Mutating a minibinder against a PAAR domain-containing protein

The surface that the binder covers on this PAAR domain-containing protein consists of β-strands and their neighbouring loops. The binder, 67 residues long, lays its first strand alongside a target strand and rests its third helix beside the pair.

Target sequence: MKVEYLLIGRGLDGKIKMDDYPKQKLLLGEVTVQAAGCGNNGTPLKTFEVDHIQHNGHVYAVAIGRSATGQEIIQFIESSGVKPIPDELL

Starting binder sequence: GAEVTVKIDSLDSLRRFQDYIRRLARRLGLAREVEEAFARYGNDDDPETQYNVATPLMAYLFARLAQ

Predicted structure:
Amino acid sequence: MKVEYLLIGRGLDGKIKMDDYPKQKLLLGEVTVQAAGCGNNGTPLKTFEVDHIQHNGHVYAVAIGRSATGQEIIQFIESSGVKPIPDELL
Amino acid sequence: GAEVTVKIDSLDSLRRFQDYIRRLARRLGLAREVEEAFARYGNDDDPETQYNVATPLMAYLFARLAQ
């Protein structure tokens, strides 16, 4: 079952990622390796800790990769248009 | 082709990446060396640490494969 996760931090403030629910962490990383034996050509792995944020009678999945205040998180929930976690999954 | 890209978007995909490395190591006769690296450096329950151990092992194994 997929839900929307609001991303905060790691250059992805306000972005939304569809992913399976529940997850305690979200990861974003990519490794590219060439046959000629080039070293690591990947991006650093970006990790996000998922929190449940209650707002206006709904619960939102928020993936946090930097410090953020509750006020900042609520502002991103409102501005991003992220959908709440469906009640049947809670 | 001459290039492989692996996307890591979950703990499951990270595990599959490690498993791929193990399979490649077995093909090259390097299974013990790779398991020792995972045991010594990848014991942390931290995905970033696990990723940082796996990435250079993949590059090393691809270099060996090219020879």

In the starting model, backbone hydrogen bonds join binder residues A2, V4, V6 and I8 to target residues A35, V33, V31 and G29, respectively. Nothing here is measured: the structures are predictions, and the effect of each sequence change is inferred from how favorable the modelled interface looks. Mutations are always in the binder, and each variant is made from and compared with the working design, the best one up to that point.

Variant 1. K7R is expected to make little difference. The lysine on the binder's strand lies against target E30, and arginine forms a salt bridge with that glutamate. The charges suit each other, but a pair like this may gain little over its interactions with water. The starting sequence remains the working design.

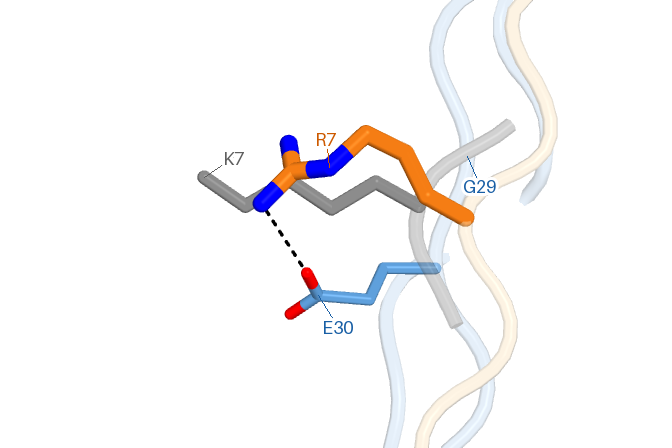
K7R beside target G29 and E30, with the old side chain in gray, the new one in orange and target residues in blue. Only one of the repeated predictions is pictured each time, with dashes for its possible hydrogen bonds; the text goes by what most predictions agree on, which may be fewer bonds.

Variant 2. With V6F, predicted binding stays about where it was. Binder position 6 makes a backbone hydrogen bond to target V31 with either residue. The strand pairing accommodates the larger ring, but in this sequence the ring brings no new contact, and the mutation is set aside.

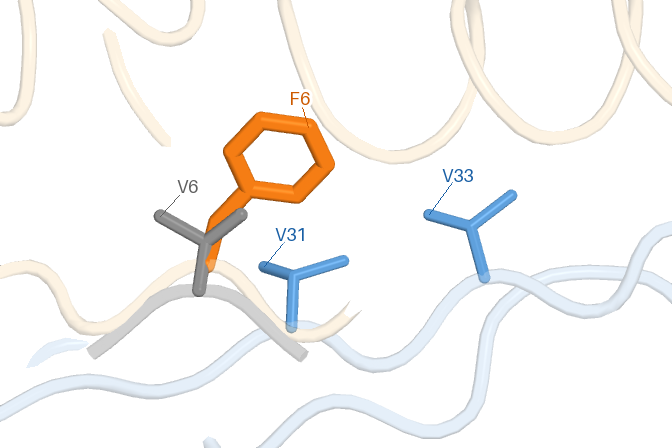
V6F with target V31 and V33.

Variant 3. V6F+Y51F is expected neither to help nor to hurt appreciably. In the working design, V6 pairs with target V31, while Y51 on the binder's third helix sits against target V31, P44 and L45 and hydrogen-bonds to the backbone of E30 and T43. Phenylalanine keeps the ring and lacks the hydroxyl. The variant cannot be placed reliably on the target, so its contacts are unknown, and neither mutation is kept.

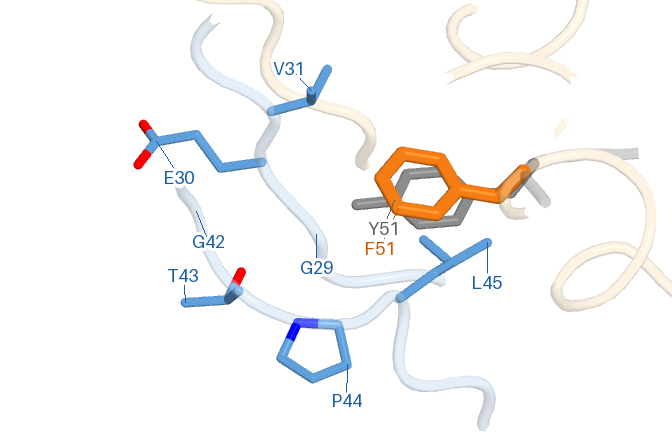
Y51F among target E30, V31, T43, P44 and L45.

Variant 4. T5W+A63Y is expected to hurt. Binder T5 lies against target E30 and hydrogen-bonds to T32, while A63 on the third helix only grazes target G37. Both mutations put a large aromatic group in place of a small side chain, and the first removes threonine's hydroxyl. Crowding or a lost hydrogen bond could be responsible, but there is no dependable model of the complex to check, and the two mutations cannot be separated. Both are dropped.

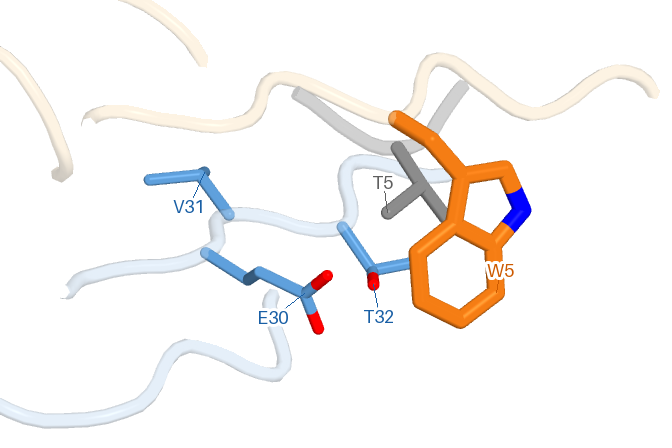
T5W next to target E30, V31 and T32.

Variant 5. For A2L+Y51F, the prediction is essentially unchanged. Binder A2, in the loop before the strand, holds target A35 through its backbone, a bond that leucine could in principle also make. Y51F again removes the hydroxyl from the ring beside target V31, P44 and L45. The binding arrangement is too uncertain to show what either new residue does, and the working design stays the same.

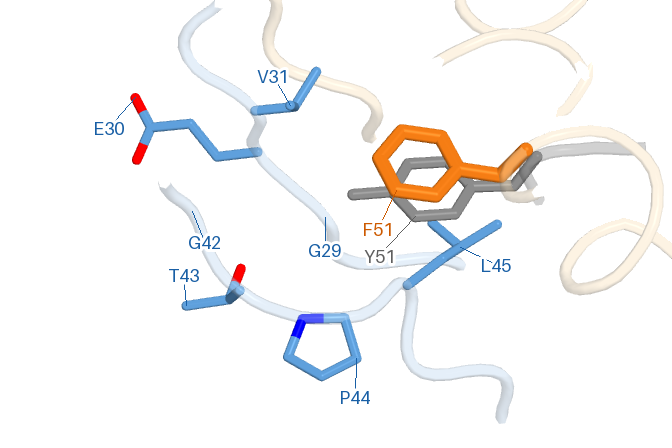
Y51F with target G29 to V31 and G42 to L45.

Variant 6. Y51F+A59T is expected to help. Binder F51 gives up the tyrosine's hydrogen bonds but remains against target V31, P44 and L45, nonpolar side chains well suited to a phenyl ring. Further along the helix, A59 rested against target G39, and T59 now hydrogen-bonds to target N40. Binder E48 also gains a hydrogen bond to the backbone of target T47. Since Y51F brought no gain with its earlier partners, the threonine is a plausible contributor, but neither mutation is tested alone. Both enter the working design.

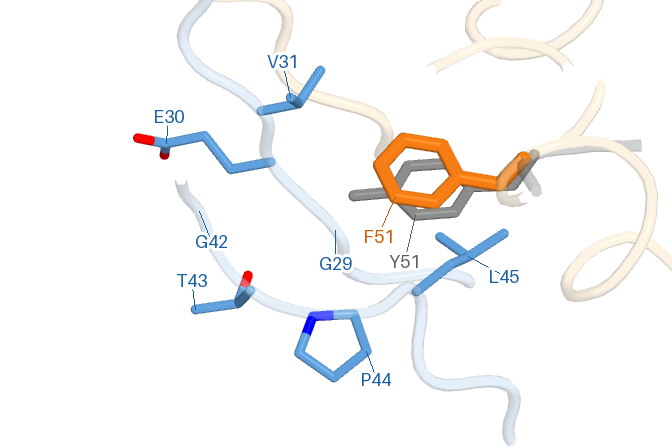
Y51F shown with target residues including V31, P44 and L45.

Variant 7. E3Q should have little effect on predicted binding. On the binder's strand, glutamate and glutamine both lie against target T32 and Q34 and hydrogen-bond to Q34. These partners are polar but uncharged, which may be why an amide serves as well as a carboxylate. The working design keeps E3 at this step.

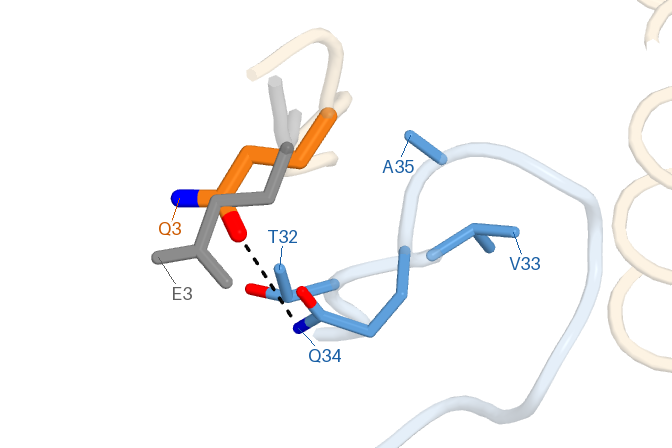
E3Q alongside target T32, V33, Q34 and A35.

Variant 8. The combination E3Q+F17M+Y60F is expected to help. Binder Q3 preserves the glutamate's contacts with target T32 and Q34. On the first helix, F17 rested against target V31, which M17 scarcely reaches, and binder T55 also loses its packing against V31. Position 60 on the third helix has no consistent contact with the target as either tyrosine or phenylalanine. The contacts therefore do not explain the gain. E3Q alone was neutral, which hints at the other mutations, perhaps acting through the binder's internal packing. All three are carried forward.

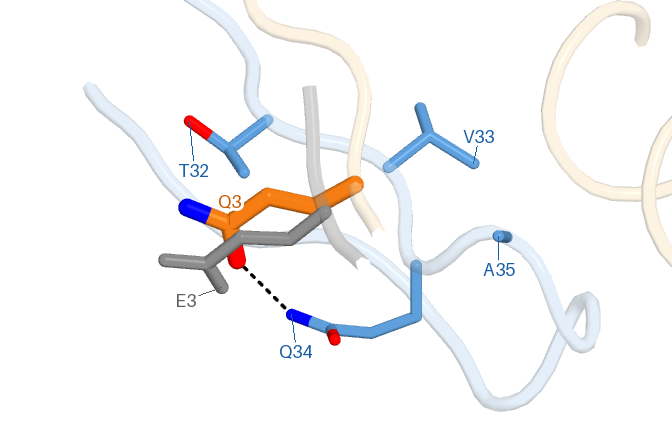
E3Q with the target stretch from T32 to A35.

Variant 9. L11D+M58L is also expected to help. On the binder's first helix, L11 lay against target L27, and the aspartate instead forms a salt bridge with target K25. On the third helix, leucine takes over methionine's contact with target V33, keeping that spot hydrophobic with a less flexible side chain. The new charge pair, a better fit at V33 or both could account for the improvement. The working design takes both mutations.

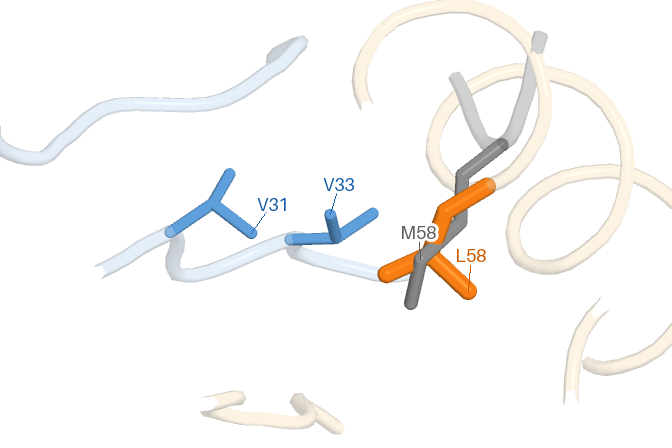
M58L near target V31 and V33.

Variant 10. K7R, made on the updated sequence, is expected to leave binding much the same. Binder R7 lies against target E30 as the lysine does and adds a salt bridge to it. The result agrees with variant 1: an extra favorable-looking contact need not improve the interface as a whole. K7 stays.

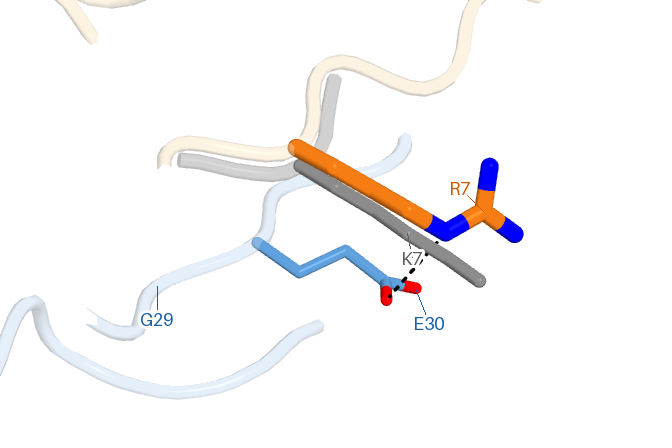
K7R with target G29 and E30.

Variant 11. E48S is expected to hurt badly. From the binder's third helix, E48 forms a salt bridge with target R10, lies against L45 and T47, and hydrogen-bonds to both the side chain and the backbone of T47. Serine is short and uncharged, and it keeps only a marginal touch on L45 and T47. Because this is a single mutation, the loss can be assigned to position 48, where the glutamate appears to tie several parts of the target to the helix. E48 is retained.

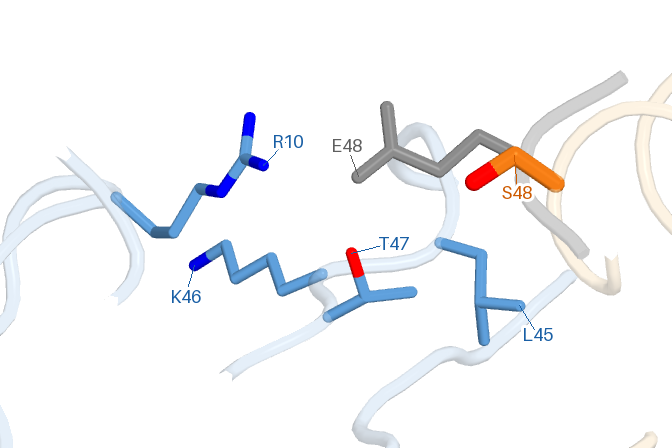
E48S facing target R10, L45, K46 and T47.

Variant 12. A large loss is expected from F51L+T55S+A63E. All three positions are on the binder's third helix. F51 covers target E30, V31, P44 and L45, whereas T55 only brushes target V31 and N40, and A63 only brushes A35. The variant has no trustworthy placement on the target. Replacing the broad ring with leucine is a natural suspect, since F51 has the most contact to lose, but the smaller serine or the added negative charge may also matter. None is kept.

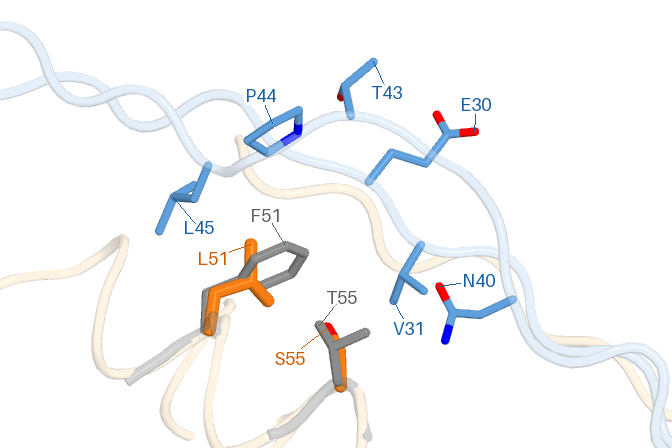
F51L and T55S near target V31, N40, P44 and L45, with the variant laid onto the earlier design's pose.

Variant 13. A2L+K7P+D11L is expected to hurt severely. Binder L2 keeps the backbone hydrogen bond to target A35. P7 makes only slight contact with target G29 and E30, where the lysine lay against E30, and L11 trades the salt bridge with target K25 for the earlier contact with L27. Elsewhere, binder M17 gains contact with target V31, but I8 loses its packing against L27, T59 its hydrogen bond to N40, and F62 its contact with Q34. Proline lacks a backbone NH and fits poorly within a β-strand, so distortion is a reasonable guess, though the lost salt bridge could contribute too. The working design is unchanged.

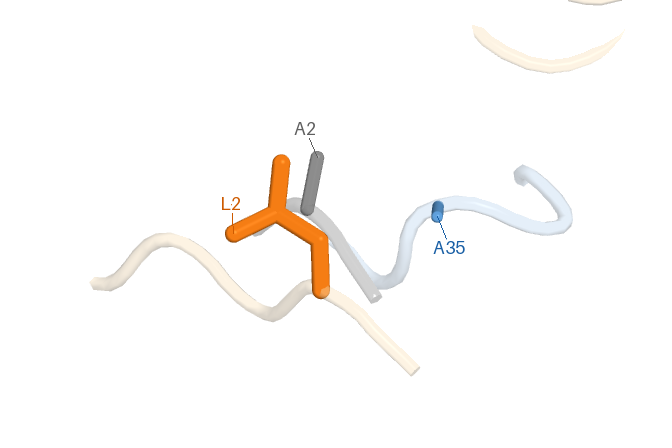
A2L beside target A35.

Variant 14. F62A is expected to hurt. Near the end of the binder's third helix, the phenylalanine spreads across target V33, Q34 and A35, while alanine hardly reaches V33 and A35. This stretch of the target seems to need a side chain large enough to cover it from the helix. F62 stays.

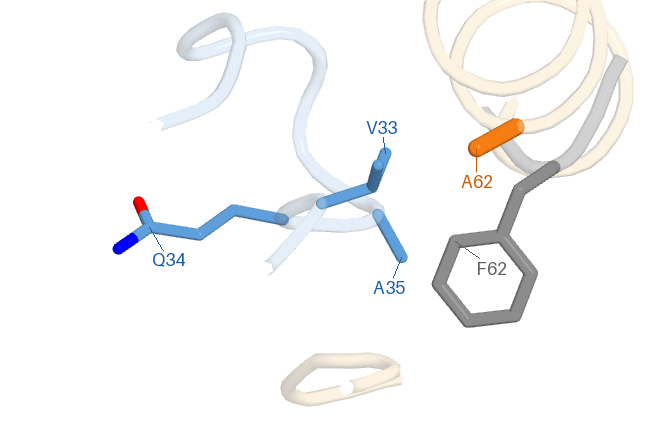
F62A over target V33, Q34 and A35.

Variant 15. With E48Q, predicted binding falls sharply. Glutamine is nearly the size of glutamate, yet binder Q48 loses the salt bridge to target R10 and the hydrogen bonds to T47, leaving only a faint contact with L45. The salt bridge between binder D11 and target K25 disappears as well. Read with E48S, this suggests that length and polarity are not enough and that the site needs the carboxylate. The same exchange was harmless at binder position 3, whose partners are uncharged. E48 is again retained.

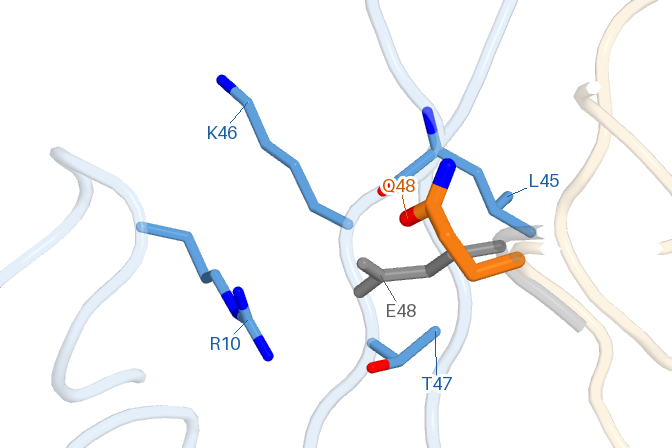
E48Q with target R10, L45, K46 and T47.

Variant 16. V6F, made on the current working design, is expected to help. Binder F6 keeps the backbone hydrogen bond to target V31, and binder M17 now settles against V31 as well. The same mutation was neutral in variant 2, when position 17 was still phenylalanine. One possible reading is that the more flexible methionine leaves room for the ring, which in turn nudges it toward the target, although other positions have also changed since then. V6F joins the working design.

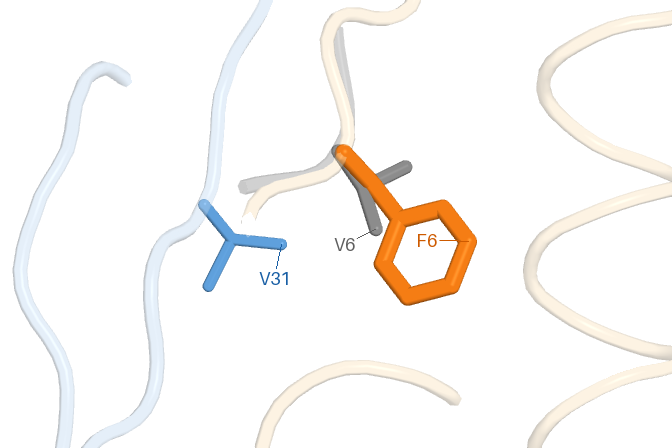
V6F next to target V31.

Variant 17. V4T+F6Y+L58V is expected to hurt greatly. In the working design, binder V4 and F6 pair through their backbones with target V33 and V31, and L58 rests against V33. The mutations add hydroxyls to the strand positions and shorten the helix residue to a valine, which is less favorable in helices. They may disturb the hydrophobic packing where strand, helix and target meet, but the predicted arrangement is too unreliable to confirm this or to single out a mutation. All three are discarded.

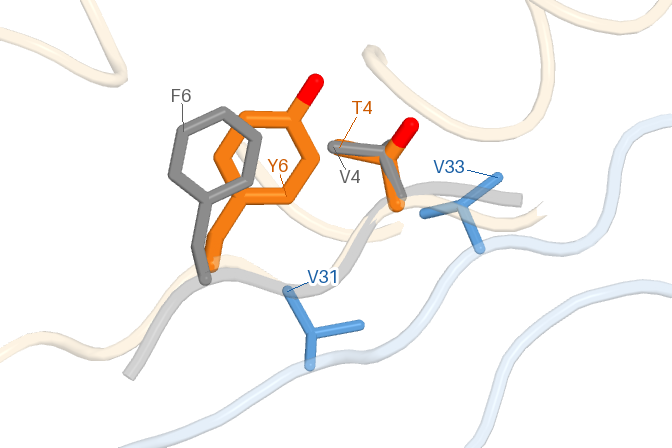
F6Y and V4T with target V31 and V33.

The best design overall is variant 16, which carries E3Q+V6F+L11D+F17M+Y51F+M58L+A59T+Y60F relative to the start. Its interface is modelled with confidence, and it is predicted to bind far better than the starting design.

Final binder sequence: GAQVTFKIDSDDSLRRMQDYIRRLARRLGLAREVEEAFARYGNDDDPETQFNVATPLLTFLFARLAQ

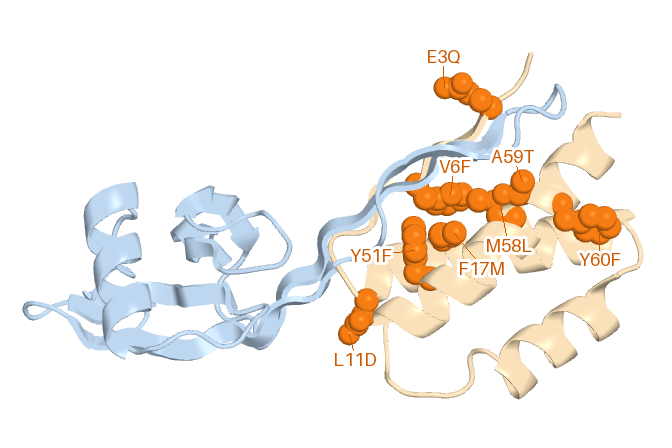
The whole final complex, with the target in pale blue, the binder in pale orange and the side chains that differ from the start as orange spheres.

For this target, the predictions favor a binder strand that pairs through positions 2, 4, 6 and 8 with the backbone of target A35, V33, V31 and G29, backed by hydrophobic side chains. In the best design, binder F51 covers target V31, P44 and L45, M17 meets V31, L58 meets V33, and F62 spans V33 to A35. The need for bulk at position 62 is tested directly, while the benefit of phenylalanine at position 6 depends on the surrounding sequence.

The clearest polar preference is glutamate at binder position 48, facing target R10 and T47. Aspartate at 11 for target K25 and threonine at 59 for target N40 also belong to favored variants, though each arrived with another mutation. There is more freedom at binder position 3, which accepts glutamate or glutamine, and at 7, which accepts lysine or arginine.

The predictions argue most directly against removing the charge at binder position 48 or shrinking 62 to alanine. On the weaker evidence of combined mutations, they also discourage proline within the strand, large aromatics at 5 and 63, hydroxyls at 4 and 6, and smaller side chains such as leucine at 51 and valine at 58.